Biochemist: What are the two sequences?

Structural biologist: The target is a DUF1871 domain-containing protein from Planctomycetaceae, possibly just one domain of it: MKLNIENRKYEFVLRSLHERWDPIGIYSEDAPYDEYARYASGVIKLLELGSQVNEIYDYLFSVETLSIGLKGDPKRTLEFAEWIKDSYSDEFK

The starting binder is a nanobody: QVQLQESGGGLVQPGGSLRLSCTASESVIRIYLMGWYRQISGKERELVARIFTGSGRPDYSDSVKGRFTITRDNTKNTVYLQMNSLKRGDTAVYYCNALVETPDEIELIWGQGTQVTVSS

Predicted structure:
């Protein structure tokens, strides 16, 4: 149903942010998925708009540098943006 | 809640210029990006231009590159679209959008749209 698929989309992106991006370096298998939770909706909204990799990258880099306050890692963040765009499309196609 | 105020649309002759503006309300914690989309009658809404708060880097669709310029005024939460060398094919409703952070969530919000008509 709509609510079920939207929960699955949220959980997929939430897990991906923690397991594959994790710019703070806090992920462990037993850790809750709460550190990046507020940013997952932004990723989903950009993906649902058909946004390009560079748009997803620029959002995540803004989160990394402005919201979280890190110096930023352009290579890691671009690689994740590429990965999440492909993987989200494959998962919810 | 966060709202976008658009202005600057209207009727212009081919080759003319218009400047659109879009201002986000003061209630936003953070704006991640602002952009302009347009809907040409009978077609889907398409990206025109966007600008990112972090880098300040503009991005344009191929159809407007070299003719349109997006700029941002950080002090007013405002983005502008300078549209030069307008063509009949630019006739559309132009929508501002923004990806914004509120205390509860990150939202993609849209303006109500402003009509741009290029006609002699």
């Amino acid at each position: 149903m709509k609510l079920n698929i939207e929960n699955r989309k949220y959980e997929f992106v939430l897990r991906s942010l923690h397991e594959r991006w994790d710019p703070i370096g806090i992920y462990s298998e037993d850790a809750p998925y709460d550190e990046y939770a507020r940013y997952a909706s932004g990723v989903i909204k950009l993906l649902e708009l058909g946004s390009q990799v560079n748009e997803i990258y620029d959002y995540l880099f803004s989160v990394e540098t402005l919201s979280i306050g890190l110096k930023g890692d352009p290579k890691r963040t671009l690689e994740f943006a590429e990965w999440i765009k492909d993987s989200y499309s494959d998962e919810f196609k | 809640q966060v709202q976008l105020q658009e202005s600057g649309g209207g009727l212009v002759q081919p080759g003319g210029s218009l400047r659109l503006s879009c201002t986000a309300s003061e209630s936003v914690i953070r704006i991640y990006l602002m952009g302009w989309y347009r809907q040409i009658s009978g077609k889907e809404r398409e990206l025109v231009a966007r600008i990112f708060t972090g880098s300040g880097r503009p991005d344009y669709s191929d159809s407007v590159k070299g003719r349109f310029t997006i700029t941002r005024d950080n002090t007013k939460n405002t983005v502008y679209l300078q549209m030069n060398s307008l063509k009949r094919g630019d006739t559309a409703v132009y929508y501002c959008n923004a990806l914004v952070e509120t205390p509860d969530e990150i939202e993609l919000i849209w303006g109500q749209g402003t009509q741009v008509t290029v006609s002699s």

Numbering is sequential along each chain, with no antibody scheme. Every structure and binding effect here is computed, not measured.

Biochemist: What is the site like?

Structural biologist: Mostly helical. The target offers hydrophobic Y39, L46, L49 and Y59, basic R38 and K45, and acidic E55 and D58. The binder's CDR3 covers the hydrophobic patch, CDR2 faces the acids, and CDR1 reaches the target's S67.

Biochemist: The first round is F52Q/G54R, in CDR2. What happens?

Structural biologist: The modelled interface improves, making this our reference, the design to beat. Q52 lies against the target's E55 and D58, as the phenylalanine did. Where glycine only grazed the target's S62, R54 rests on its D58, F61 and S62, and framework Y37 gains the target's L49. Polar and positive groups plausibly suit this acidic patch, though the mutations can't be credited separately.

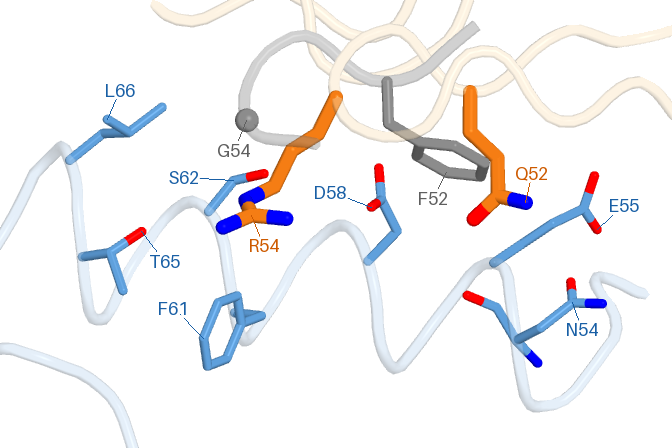
F52Q/G54R near the target's E55, D58, F61 and S62, with old side chains gray, new ones orange and target residues blue. Each close-up shows one of several predicted models, with close polar atoms joined by dashes; some don't hold up in repeat predictions, and the text doesn't count them.

Biochemist: And R57S, also in CDR2?

Structural biologist: Predicted affinity is essentially unchanged, so the reference stands. Arginine and serine both only brush the target's N54.

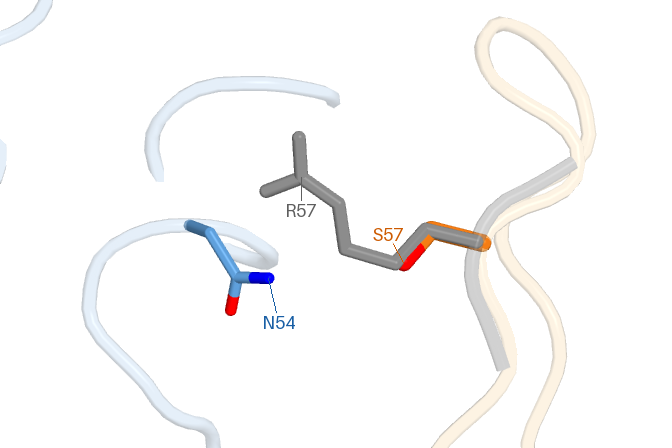
R57S beside the target's N54.

Biochemist: What about Q52L/P103W?

Structural biologist: Predicted affinity falls sharply. Leucine keeps glutamine's contacts with the target's E55 and D58, and CDR3 position 103 hardly reaches the target's R38 either way. The contacts don't explain the loss.

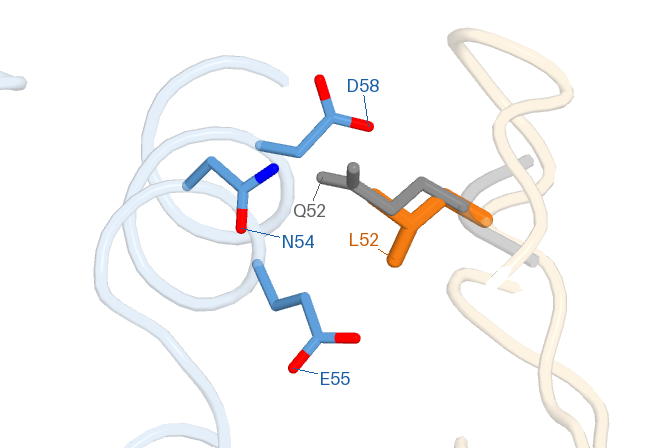
Q52L near the target's N54, E55 and D58.

Biochemist: R50K/L108E?

Structural biologist: The modelled interface deteriorates badly. In CDR2, lysine keeps the salt bridge to the target's E55, but trades arginine's hydrogen bond to the L49 backbone for one to S51. In CDR3, E108 pairs with the target's K45 but gives up leucine's packing on L49. The new salt bridge may be poor compensation for that hydrophobic contact.

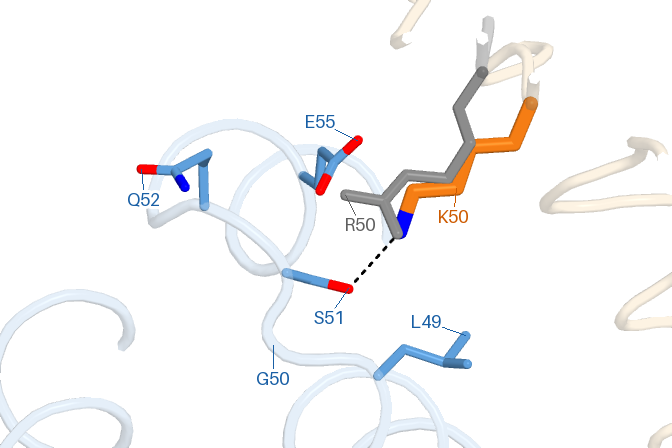
R50K near the target's L49, S51 and E55.

Biochemist: How does I106H fare, alone in CDR3?

Structural biologist: Predicted affinity falls. Histidine still sits against the target's Y39 and Y59, and hydrogen-bonds to Y59, but the backbone bond to S41 disappears. The binder's L99 also loses the target's G42 and K45, suggesting that the polar ring unseats the loop.

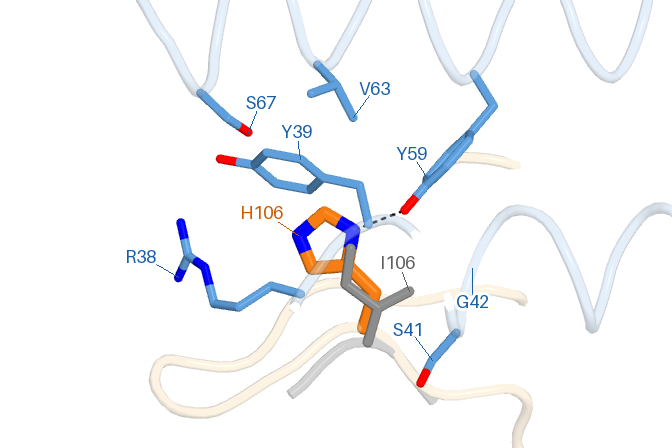
I106H among the target's Y39, S41 and Y59.

Biochemist: What does Y32H/L33Y do in CDR1?

Structural biologist: The modelled interface deteriorates severely, leaving no reliable binding pose. Y32 lay across the target's Y59, S62 and V63 and hydrogen-bonded to S67, while L33 skimmed L46 and E55. Histidine may be too short, or the new tyrosine too bulky.

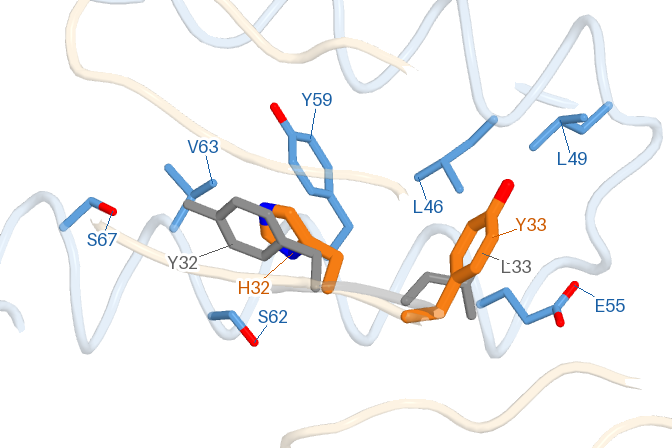
Y32H/L33Y overlaid on the earlier pose, near the target's L46, E55, Y59 and S67.

Biochemist: And R50F/R57V?

Structural biologist: Predicted affinity falls steeply, and the binder can't be placed with confidence. Since serine was tolerated at 57, I suspect position 50: phenylalanine can neither pair with the target's E55 nor hydrogen-bond to its L49 backbone.

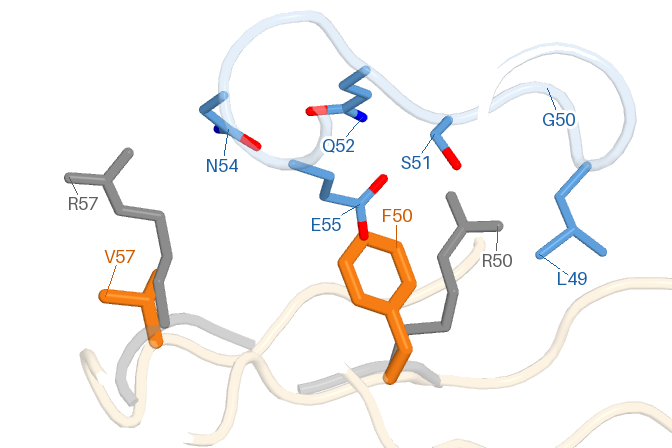
R50F/R57V overlaid on the earlier pose, near the target's L49, N54 and E55.

Biochemist: Y32V/I106Y?

Structural biologist: The modelled interface deteriorates heavily, with no trustworthy pose. Valine lacks the hydroxyl that reached the target's S67, and tyrosine at 106 adds bulk against the target's Y39 and Y59. Either could be responsible.

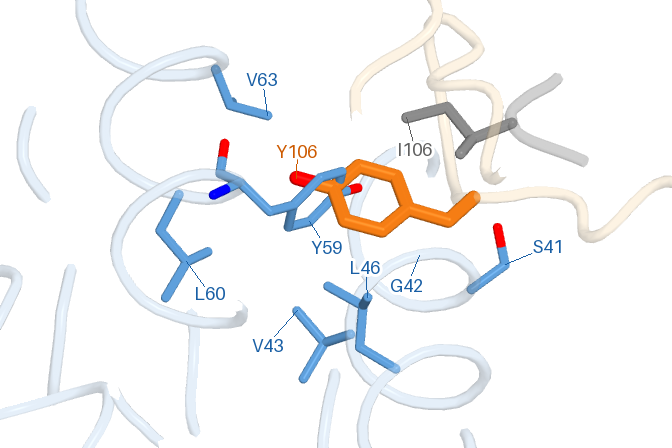
I106Y overlaid on the earlier pose, near the target's S41, G42 and Y59.

Biochemist: What comes of Q52T/P58T in CDR2?

Structural biologist: Predicted affinity rises, and this becomes the reference. T52 keeps the packing on the target's E55 and D58 and adds a hydrogen bond to D58. The binder's S55 also bonds to D58, and its L33 settles against E55. A short hydroxyl side chain seems well matched to the carboxylate. Position 58 makes no consistent contact, though removing proline could help indirectly.

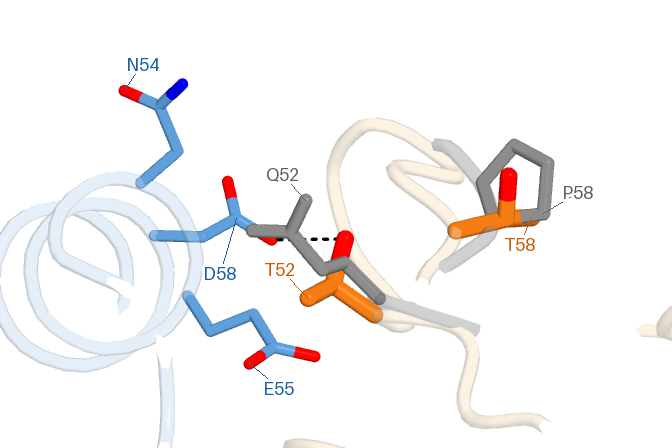
Q52T/P58T near the target's N54, E55 and D58.

Biochemist: T53S/L108S?

Structural biologist: Predicted affinity falls a long way, and no convincing pose emerges. T53 in CDR2 had no stable target contact, whereas L108 covered the target's K45 and L49. Serine is probably too small and polar for that job, though the change at 53 could also disturb its loop.

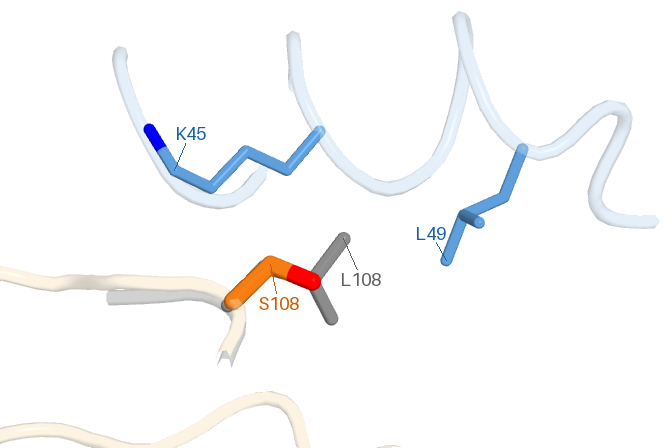
L108S overlaid on the earlier pose, beside the target's K45 and L49.

Biochemist: How about L99D/D104E, both in CDR3?

Structural biologist: The modelled interface deteriorates drastically, and the pose becomes uncertain. D104 was only on the fringe of the target's R38, but L99 nestled among G42, K45, L46 and Y59. Burying a carboxylate there is likely costly.

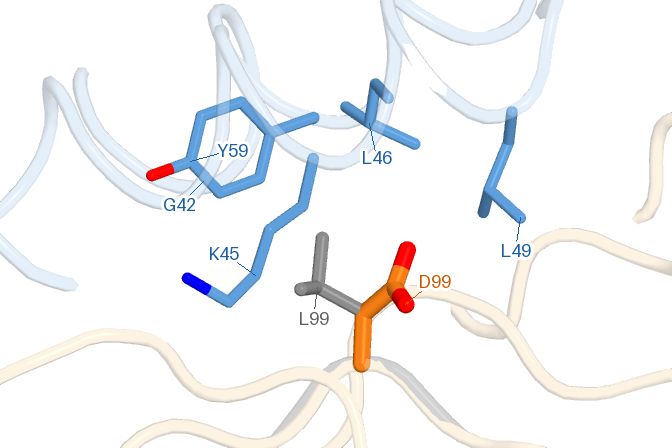
L99D overlaid on the earlier pose, among the target's G42, K45, L46 and Y59.

Biochemist: And T52R/L108F?

Structural biologist: There is a large fall in predicted affinity, and the binder docks differently. Position 52 leaves the target's E55 and D58 for L66, and 108 leaves K45 and L49 for Y59. Arginine might look attractive beside acids, but the larger side chains may not fit the original arrangement.

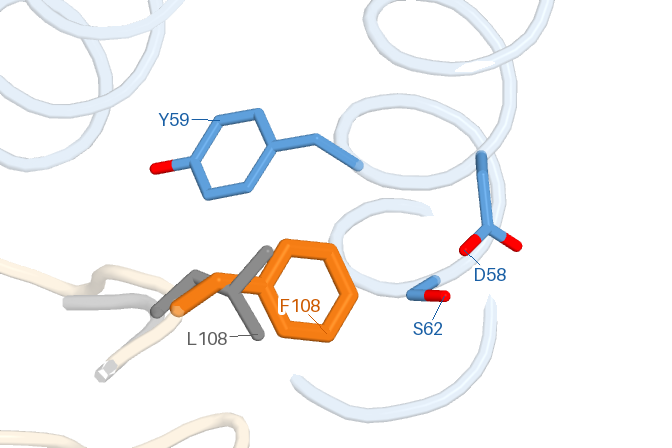
L108F near the target's D58, Y59 and S62, with the old binder overlaid on the new pose.

Biochemist: L99W/I106M?

Structural biologist: The modelled interface deteriorates greatly, with no dependable pose. Both original residues packed against the target's Y59. Their replacements are hydrophobic too, so shape is the likelier problem: tryptophan is much larger, and methionine is unbranched and flexible.

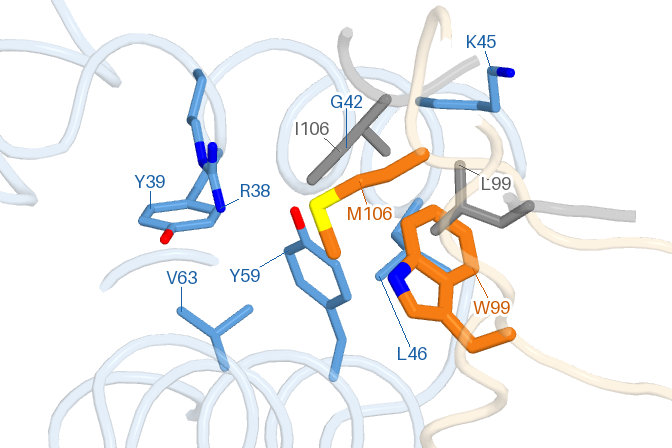
L99W/I106M near the target's Y39, G42, L46 and Y59.

Biochemist: What does I106L do by itself?

Structural biologist: Predicted affinity falls sharply, again without a well-defined pose. Leucine is the same size as isoleucine but branches farther from the backbone. Isoleucine's particular shape may be what fits the target's Y39 and Y59 while allowing the backbone bond to S41.

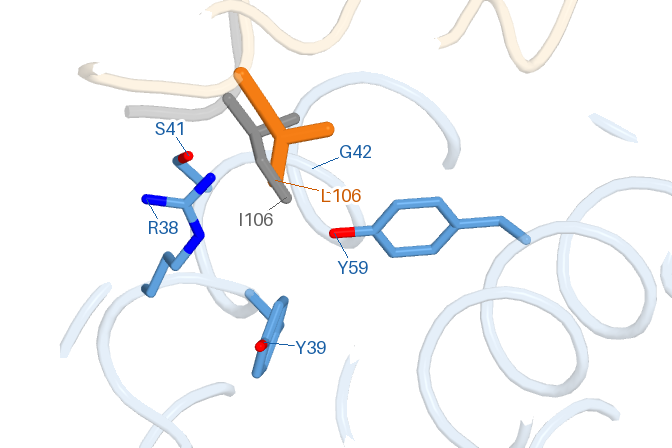
I106L among the target's Y39, S41 and Y59.

Biochemist: What about R57S on the present reference?

Structural biologist: This time the modelled interface improves, and the mutation is carried forward. Arginine leaned on the target's N54, whereas serine hydrogen-bonds to it, and the binder's R54 gains packing on the target's D58. The same mutation was neutral earlier, so Q52T/P58T may have positioned the loop for that bond.

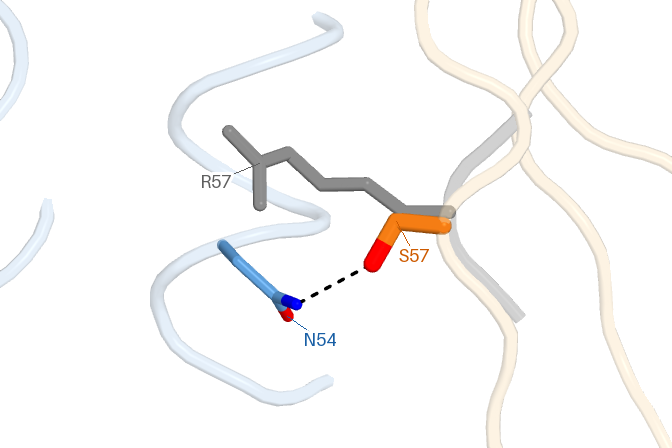
R57S beside the target's N54.

Biochemist: S55K/N97M?

Structural biologist: Predicted affinity falls. In CDR2, lysine merely rests against the target's D58, where serine hydrogen-bonded, and the bond from the binder's S57 to the target's N54 goes too. CDR3 position 97 remains marginal to the target's L49. A well-placed hydroxyl may matter more here than extra positive charge.

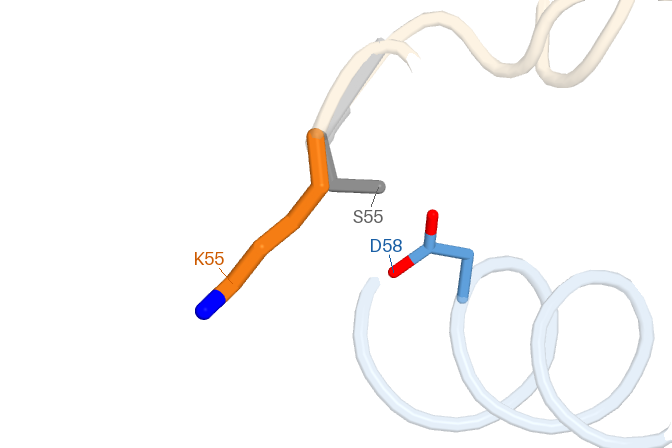
S55K beside the target's D58.

Biochemist: T52H/R54I?

Structural biologist: The modelled interface deteriorates markedly. H52 hydrogen-bonds to the target's S62 and D58 backbone but leaves E55, while I54 lies on L66 instead of D58 and F61. The binder's R50 and S57 also lose hydrogen bonds, suggesting that CDR2 slips out of place.

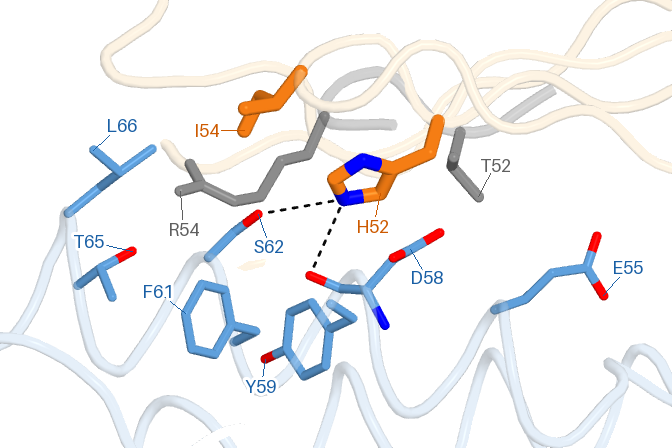
T52H/R54I near the target's E55, D58, F61, S62 and L66.

Biochemist: And R54Y/I106Y?

Structural biologist: Predicted affinity falls substantially. Y54 keeps the packing on the target's D58 and F61 and adds a backbone hydrogen bond with D58, but has no positive charge. Y106 reaches the target's R38 yet loses the S41 bond, and the binder's Y32 and E101 both let go of the target's S67. Bulk at 106 may be pushing its neighbours away.

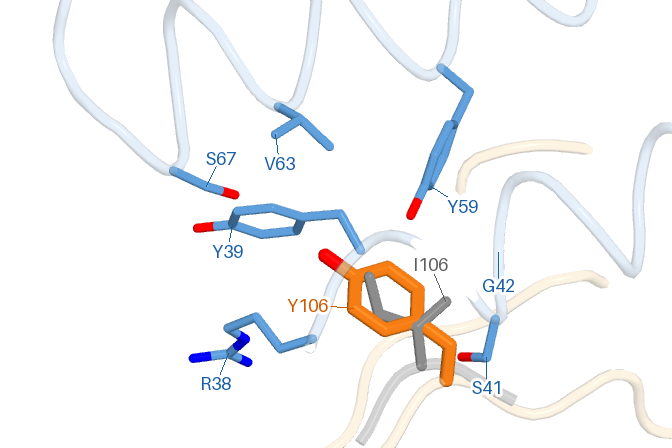
I106Y among the target's R38, Y39, S41, Y59 and S67.

Biochemist: Which design comes out best overall?

Structural biologist: The one carrying F52T/G54R/R57S/P58T, all in CDR2. Its predicted affinity is far above the start's, and its interface is modelled with confidence: QVQLQESGGGLVQPGGSLRLSCTASESVIRIYLMGWYRQISGKERELVARITTRSGSTDYSDSVKGRFTITRDNTKNTVYLQMNSLKRGDTAVYYCNALVETPDEIELIWGQGTQVTVSS

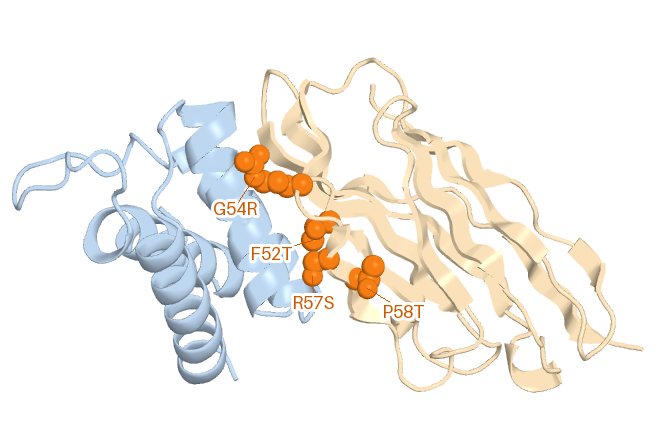
The final complex, with the target pale blue, the binder pale orange and side chains that differ from the start as orange spheres.

Biochemist: So what does this target want from a binder?

Structural biologist: The predictions favor aliphatic side chains over its hydrophobic patch: the binder's L99, L108 and especially I106, where even leucine is not tolerated. They favor keeping Y32 against the target's Y59 and S67, and R50 paired with its E55, although apart from I106 these positions only changed alongside others. The binder's R30 and E101 also hold the target's S67 and R38, respectively, but were never varied.

Along the target's N54, E55 and D58, they favor small hydrogen-bonding side chains, the binder's T52, S55 and S57, with R54 lying over the target's D58 and F61. They argue against charge or extra bulk on the hydrophobic patch, and against replacing those short hydroxyl groups with larger side chains, even when the charges look complementary.